Q: The target is the ribosome-associated translation inhibitor RaiA: MAVRINSRHTKLSDKTKDHIENACAKLDHFFDGIIDCEVVLERRKKHGTAVEIIVKVPHQTLVGRAESEDDNLFKSIDDAGDRVGTQLKKYHDKLVEHR

The starting nanobody is: EVQLVESGGGLVQPGGSLRLSCAASGRTSRIKAMGWYRQAPGKGRELVAGIKLLLGRIGYADSVKGRFTISRDNAKNTLYLQMNSLRPEDTAVYYCAFSKRIGKFGSPDGVDYWGQGTLVTVSS

Backbone model:
């Protein structure tokens, strides 16, 4: 699984990149057939950053979104990862059910 | 199961160059980090160079920056370390290291698979 970062109008610190890597590395635990993973970060007008984690699996694209008003970027990354992780678990469960 | 086989070590004069290779076989699809460690006599294993695969980030120990270059050949499942401008303090056994985890890869405890090592000796 390769991960791409799209950070609109900002450069990311090494600590933030480490956090993104850790959050994305967990996704293989839910489903090991992930085709692609993109993390999009976008500065919001009201202070804070919107995070999207976009995961492609066979026949579907799954998206976890999160943001906060108080610049808690690491929490937003974790929340987005948890939300797409839940979708990955549901996707995997549907595959097993049809067996 | 992942098997790692290093090659390319040897005796070289100060200022010389060597290229280490690490051939990987087995189930490598879940590997998240790979790199080279070295162990000098009487010391622990230390990270020399590494690649975190999810974002493709490369890091080097300060002592080798500008002299060593890590690279990989995905088609051949091979990791390389080009070592230039070698110094006597680079003398060590060099180990190929792979991990299924990113967070602890800078420490030997974070390594899941080791090669058997290849000796590099830099001496006049």
């Amino acid at each position: 699984m390769a991960v791409r970062i799209n950070s609109r109008h900002t450069k990311l610190s090494d600590k933030t990149k480490d956090h993104i890597e850790n959050a994305c590395a967990k996704l293989d635990h839910f489903f090991d057939g992930i085709i692609d993973c993109e993390v999009v970060l976008e500065r919001r007008k009201k202070h804070g950053t919107a995070v999207e984690i976009i995961v492609k699996v066979p026949h579907q694209t799954l998206v976890g979104r999160a943001e906060s008003e108080d610049d808690n970027l690491f929490k937003s990354i974790d929340d987005a990862g948890d939300r797409v992780g839940t979708q990955l678990k549901k996707y995997h469960d549907k595959l097993v059910e049809h067996r | 199961e992942v098997q790692l086989v290093e090659s390319g070590g040897g005796l070289v004069q100060p200022g010389g160059s060597l290229r280490l290779s690490c051939a990987a076989s087995g189930r490598t699809s879940r590997i998240k980090a790979m790199g080279w460690y070295r162990q000098a006599p009487g010391k622990g294993r230390e990270l020399v160079a590494g690649i975190k695969l999810l974002l493709g980030r490369i890091g080097y120990a300060d002592s080798v920056k500008g002299r060593f270059t890590i690279s990989r050949d995905n088609a051949k499942n091979t990791l390389y370390l080009q070592m230039n401008s070698l110094r006597p303090e680079d003398t060590a056994v060099y180990y190929c290291a792979f991990s299924k985890r990113i967070g602890k890869f800078g420490s030997p405890d974070g390594v899941d698979y080791w090669g058997q090592g290849t000796l590099v000796t830099v001496s006049s």

Where do they meet?

A: At a helical stretch of the target, from D14 to H29, and the neighbouring strand bearing V3 and I5. The binder's L54 and L55 lie between strand and helix, while its K32, K52 and R57 face acidic helix residues. Numbering is sequential along each chain, not an antibody scheme. All structures and binding effects here are computed, not measured.

Q: Call the best design so far the template. What does the first step, K32Y in CDR1, do?

A: Predicted affinity rises, and Y32 enters the template. The lysine touches target A25 and forms a salt bridge with D28; the tyrosine lies against both and hydrogen-bonds to D28. A broad ring with a polar tip may suit this surface better than a charge. Nearby, binder R30 trades its salt bridge with target D32 for a hydrogen bond to the D28 backbone.

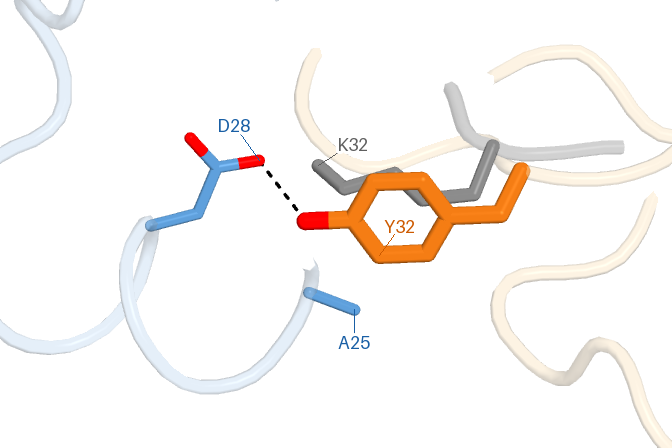
K32Y beside target A25 and D28, with the old side chain gray, the new one orange and target residues blue. Throughout, dashed lines are the polar contacts of just the one model drawn; the description keeps to bonds found in a majority of the models.

Q: What about L55E in CDR2?

A: It brings a large predicted loss. The leucine rests against target V3, I5, K17 and E21, whereas the glutamate variant has no reliable modelled placement. A negative charge is probably unwelcome between hydrophobic strand residues and the acidic E21.

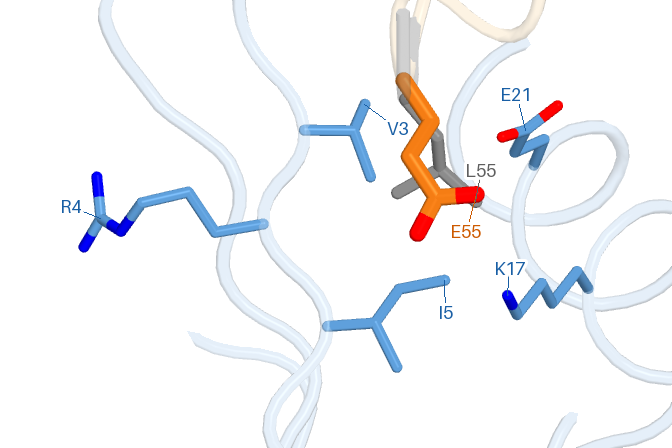
L55E with target V3, I5, K17 and E21.

Q: How does Y32M fare?

A: Predicted affinity falls sharply. Methionine still touches target D28, but gives up the hydrogen bond and the contact with A25. A flexible, nonpolar chain seems a poor substitute for the ring and its hydroxyl.

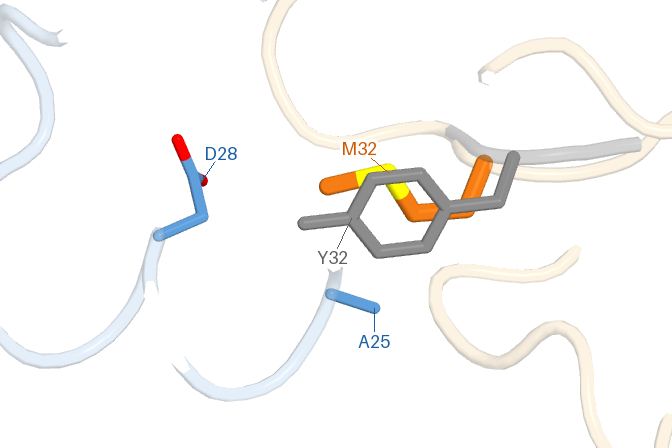
Y32M beside target A25 and D28.

Q: And Y32L/L54V?

A: The pair is predicted to bind worse. Binder L32 keeps target A25 but loses D28. In CDR2, V54 retains the main-chain hydrogen bond to target V3, yet no longer reaches M1 or A25. Both side chains are shorter, and either could be responsible.

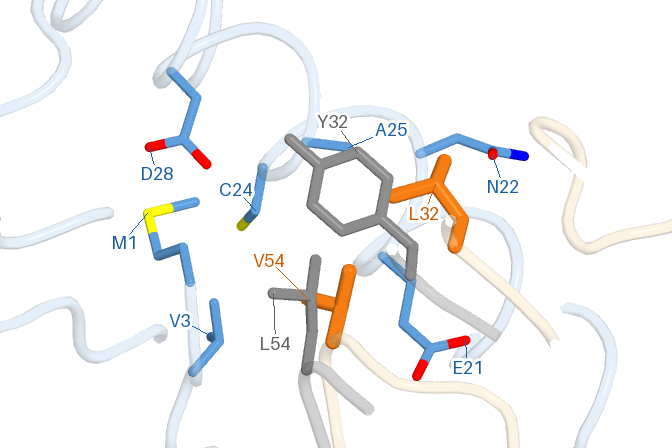
Y32L/L54V with target M1, V3, E21, A25 and D28.

Q: What happens with L54I/L55I?

A: Predicted affinity falls. Binder I54 loses target M1 and A25, while I55 keeps the leucine's neighbours but drops a backbone hydrogen bond to target E21. Isoleucine is similarly hydrophobic but branches closer to the backbone, so shape probably matters at one or both positions.

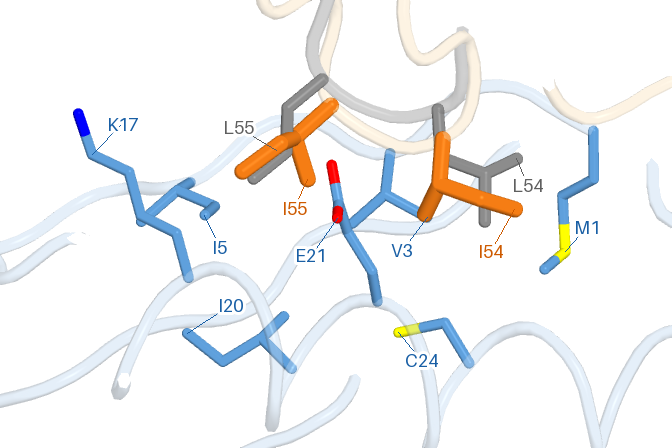
L54I/L55I with target M1, V3, I5, K17 and E21.

Q: What does L54K do?

A: The result is a predicted loss. Lysine preserves the leucine's contacts with target M1, V3, E21 and A25 and even adds a salt bridge to D28, so the contacts do not explain it. Partly burying a charge may cost more than the bridge returns.

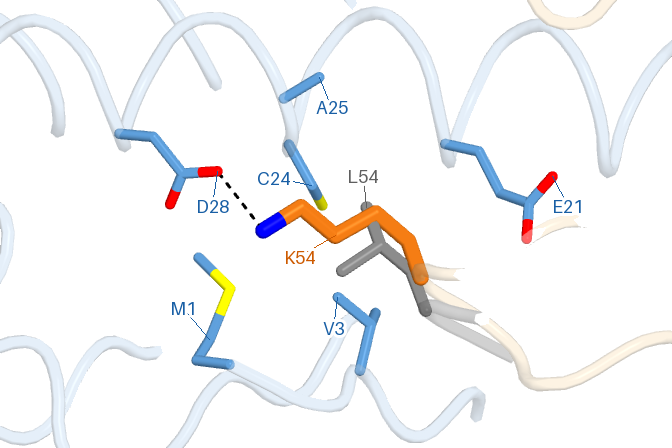
L54K among target M1, V3, E21, A25 and D28.

Q: Back in CDR1, how about Y32R?

A: It is predicted to bind worse. Arginine pairs with target D28 but lacks the tyrosine's close fit against A25 and D28, and binder R30 loses its hydrogen bond to the D28 backbone. As with the original lysine, charge pairing appears to be worth less here than the ring.

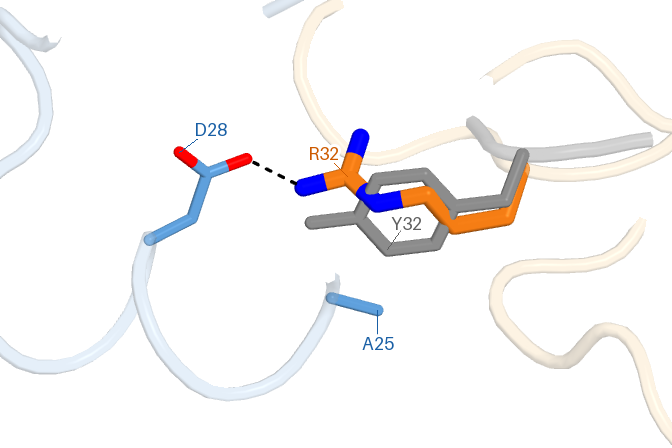
Y32R beside target A25 and D28.

Q: What comes of L55R/R57G, both in CDR2?

A: Predicted affinity drops steeply, and no dependable complex emerges. In the template, R57 lies along target K17 and D18 and forms salt bridges with D18 and E21. Glycine removes that side chain, while arginine at 55 brings a charge to a largely hydrophobic spot. This step cannot separate the two effects.

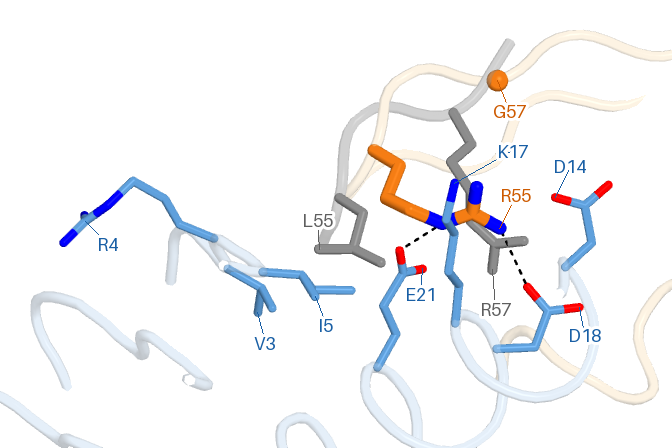
L55R/R57G with target V3, I5, D14, K17, D18 and E21.

Q: And Y32P/R57L?

A: A large predicted loss follows, with the binder's placement uncertain. Proline cannot supply the tyrosine's hydrogen bond to target D28 and may distort CDR1, while leucine cannot form salt bridges with target D18 and E21. Either might be enough.

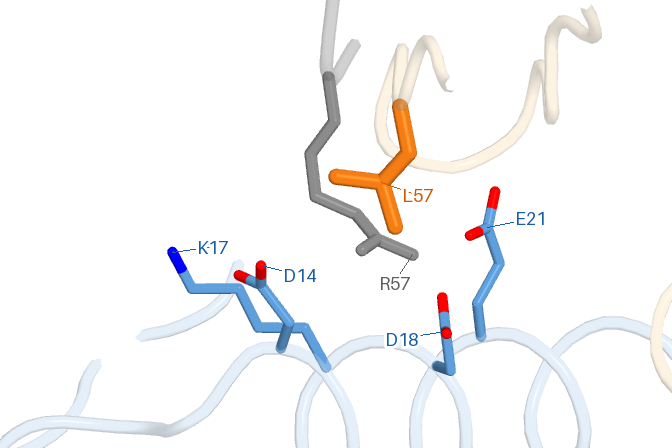
The R57L edit of this pair, with target D14, K17, D18 and E21.

Q: What about R57E/I102F, which extends into CDR3?

A: This design is predicted to bind far worse, and offers no trustworthy structure to inspect. Glutamate at 57 would presumably repel target D18 and E21. Binder I102 touches target E21, and a bulkier phenylalanine might crowd the helix, though its share is unknown.

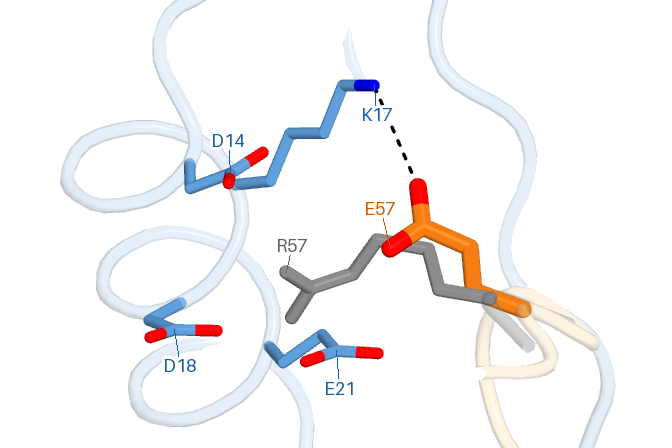
The R57E edit of this pair, with target D14, K17, D18 and E21.

Q: What does R57Q do alone?

A: Predicted affinity falls a long way, again without a settled binding geometry. Glutamine is polar and fairly long, but neutral. This single edit suggests that the arginine's salt bridges to target D18 and E21 are central to the interface.

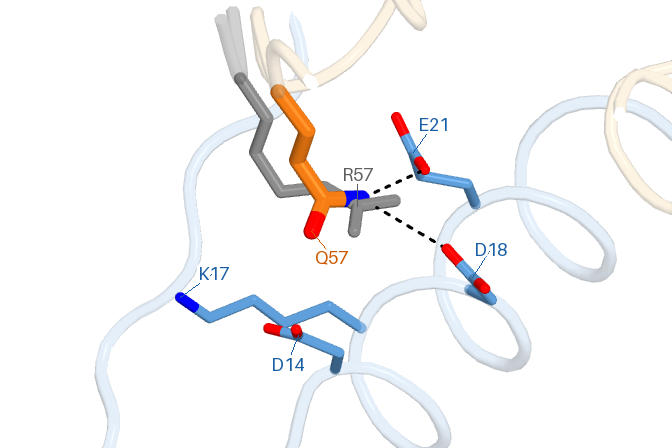
R57Q facing target D14, K17, D18 and E21.

Q: How does L54A turn out?

A: The predicted loss is large. Alanine keeps the main-chain hydrogen bond to target V3 and still touches V3 and E21, but falls short of M1 and A25. The leucine's bulk apparently matters for filling the space between strand and helix.

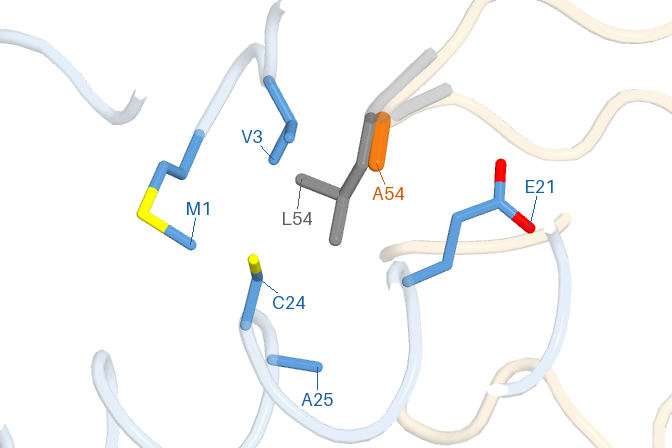
L54A among target M1, V3, E21, C24 and A25.

Q: What about S99A/I102V in CDR3?

A: This is a predicted gain, and both edits join Y32 in the template. Binder I102 touches target E21, whereas V102 touches D18 as well. Binder L54 also picks up target C24 and a backbone hydrogen bond to E21, as L55 loses its own. Position 99 makes no lasting target contact with either side chain. The smaller valine may sit better, or the alanine may adjust the loop; neither can take sole credit.

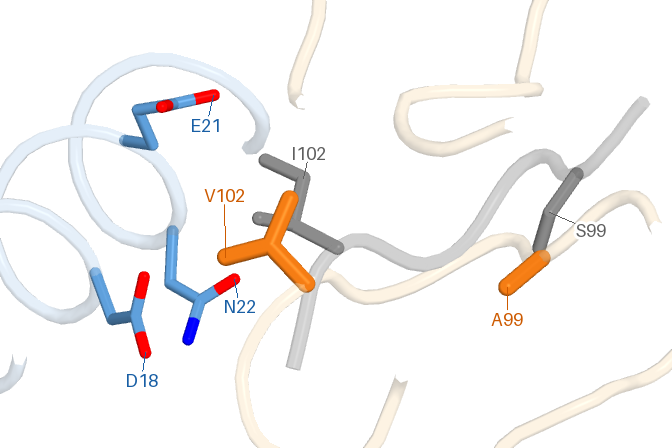
S99A/I102V with target D18, E21 and N22.

Q: And K52S in CDR2?

A: Predicted affinity falls. The lysine's salt bridge to target D18 gives way to a serine hydrogen bond with E21. New backbone hydrogen bonds appear from binder L53 and L55 to target E21, and from binder V102 to target N22, but they seem not to make up for the missing charge.

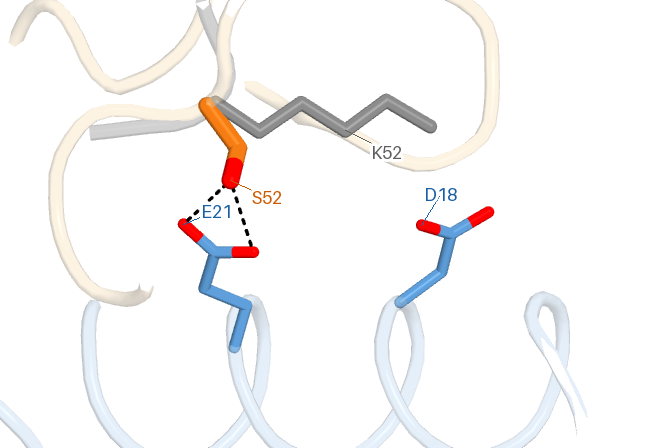
K52S beside target D18 and E21.

Q: What does F105D in CDR3 do?

A: It is predicted to bind better, so the template takes D105. The phenylalanine has no persistent target contact, and the aspartate sits near target D18, a like charge, which does not explain the gain. The benefit may be indirect, through a shift of the loop: binder R101 now touches target N22, and V102 forms a backbone hydrogen bond to N22 while letting go of target E21.

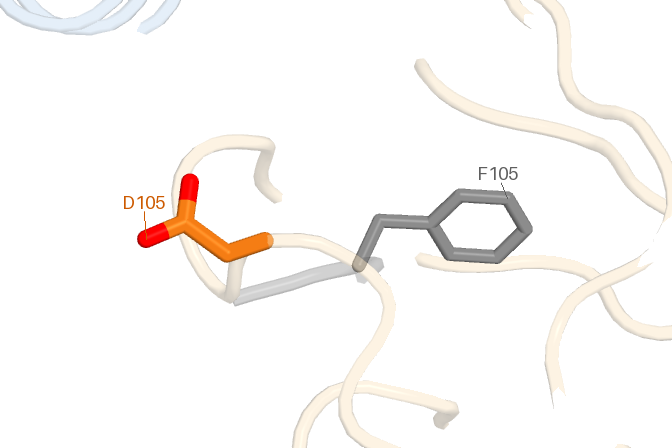
F105D with the old binder laid onto the new pose and no target residue close enough to draw.

Q: How about M34T in CDR1?

A: Predicted affinity is about level, and the template keeps M34. Neither side chain engages the target consistently. Binder D105 is no longer close to target D18, but that brings no clear benefit.

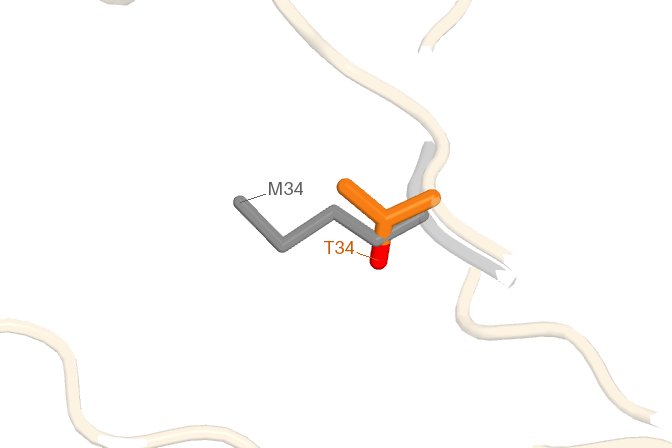
M34T, with no target residue near enough to show.

Q: And G110D in CDR3?

A: Predicted binding is essentially unchanged, so G110 stays. Neither residue holds a contact with the target. Small shifts elsewhere may offset one another: binder L55 regains its backbone hydrogen bond to target E21 and V102 touches E21 again, while R101 leaves target N22 and D105 moves away from target D18.

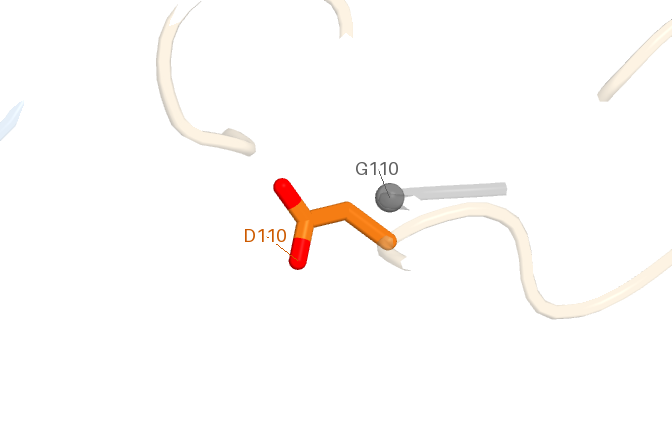
G110D, with no target residue within drawing range.

Q: What happens with V102T?

A: Predicted affinity falls markedly. Threonine keeps the backbone hydrogen bond to target N22 and adds another hydrogen bond there, but rests against E21 instead of D18. Binder L54 also loses target C24 and its backbone hydrogen bond to E21. Since valine and threonine are close in shape, the position probably prefers a nonpolar side chain.

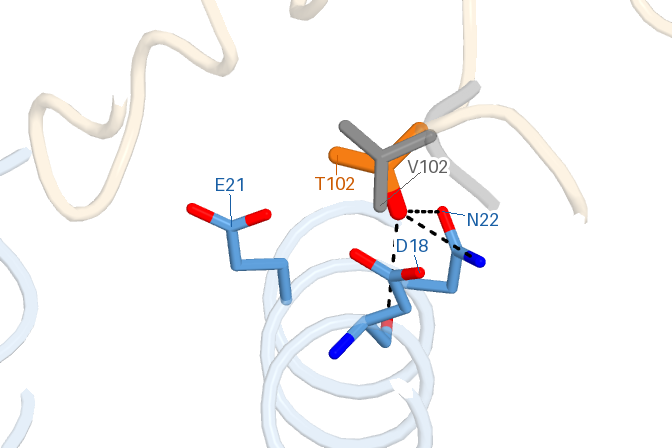
V102T with target D18, E21 and N22.

Q: Which design comes out best overall?

A: The one carrying K32Y/S99A/I102V/F105D, which is predicted to bind far better than the start and has a confidently modelled interface: EVQLVESGGGLVQPGGSLRLSCAASGRTSRIYAMGWYRQAPGKGRELVAGIKLLLGRIGYADSVKGRFTISRDNAKNTLYLQMNSLRPEDTAVYYCAFAKRVGKDGSPDGVDYWGQGTLVTVSS

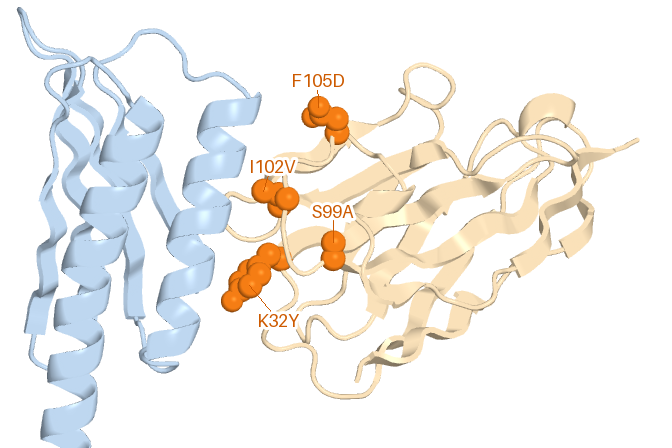
The whole final complex, with the target pale blue, the binder pale orange and side chains that differ from the start as orange spheres.

Q: So what does this target want from a binder?

A: The predictions favor a hydrophobic centre flanked by positive charge. Leucines at binder 54 and 55 fit between the target's strand and helix, with the backbone of 54 hydrogen-bonded to target V3. Beside them, binder R57 pairs with target D18 and E21, and K52 with D18. At binder 32, tyrosine covers target A25 and hydrogen-bonds to D28, faring better than lysine, arginine or methionine. In CDR3, they favor a small nonpolar valine at 102 together with A99, and D105, whose benefit looks indirect.

They disfavor charging, shortening or rebranching the leucine pair, removing the positive charge at 52 or 57, and placing a polar threonine at 102. An extra salt bridge or hydrogen bond is no guarantee of a predicted gain when it replaces a well-fitted side chain.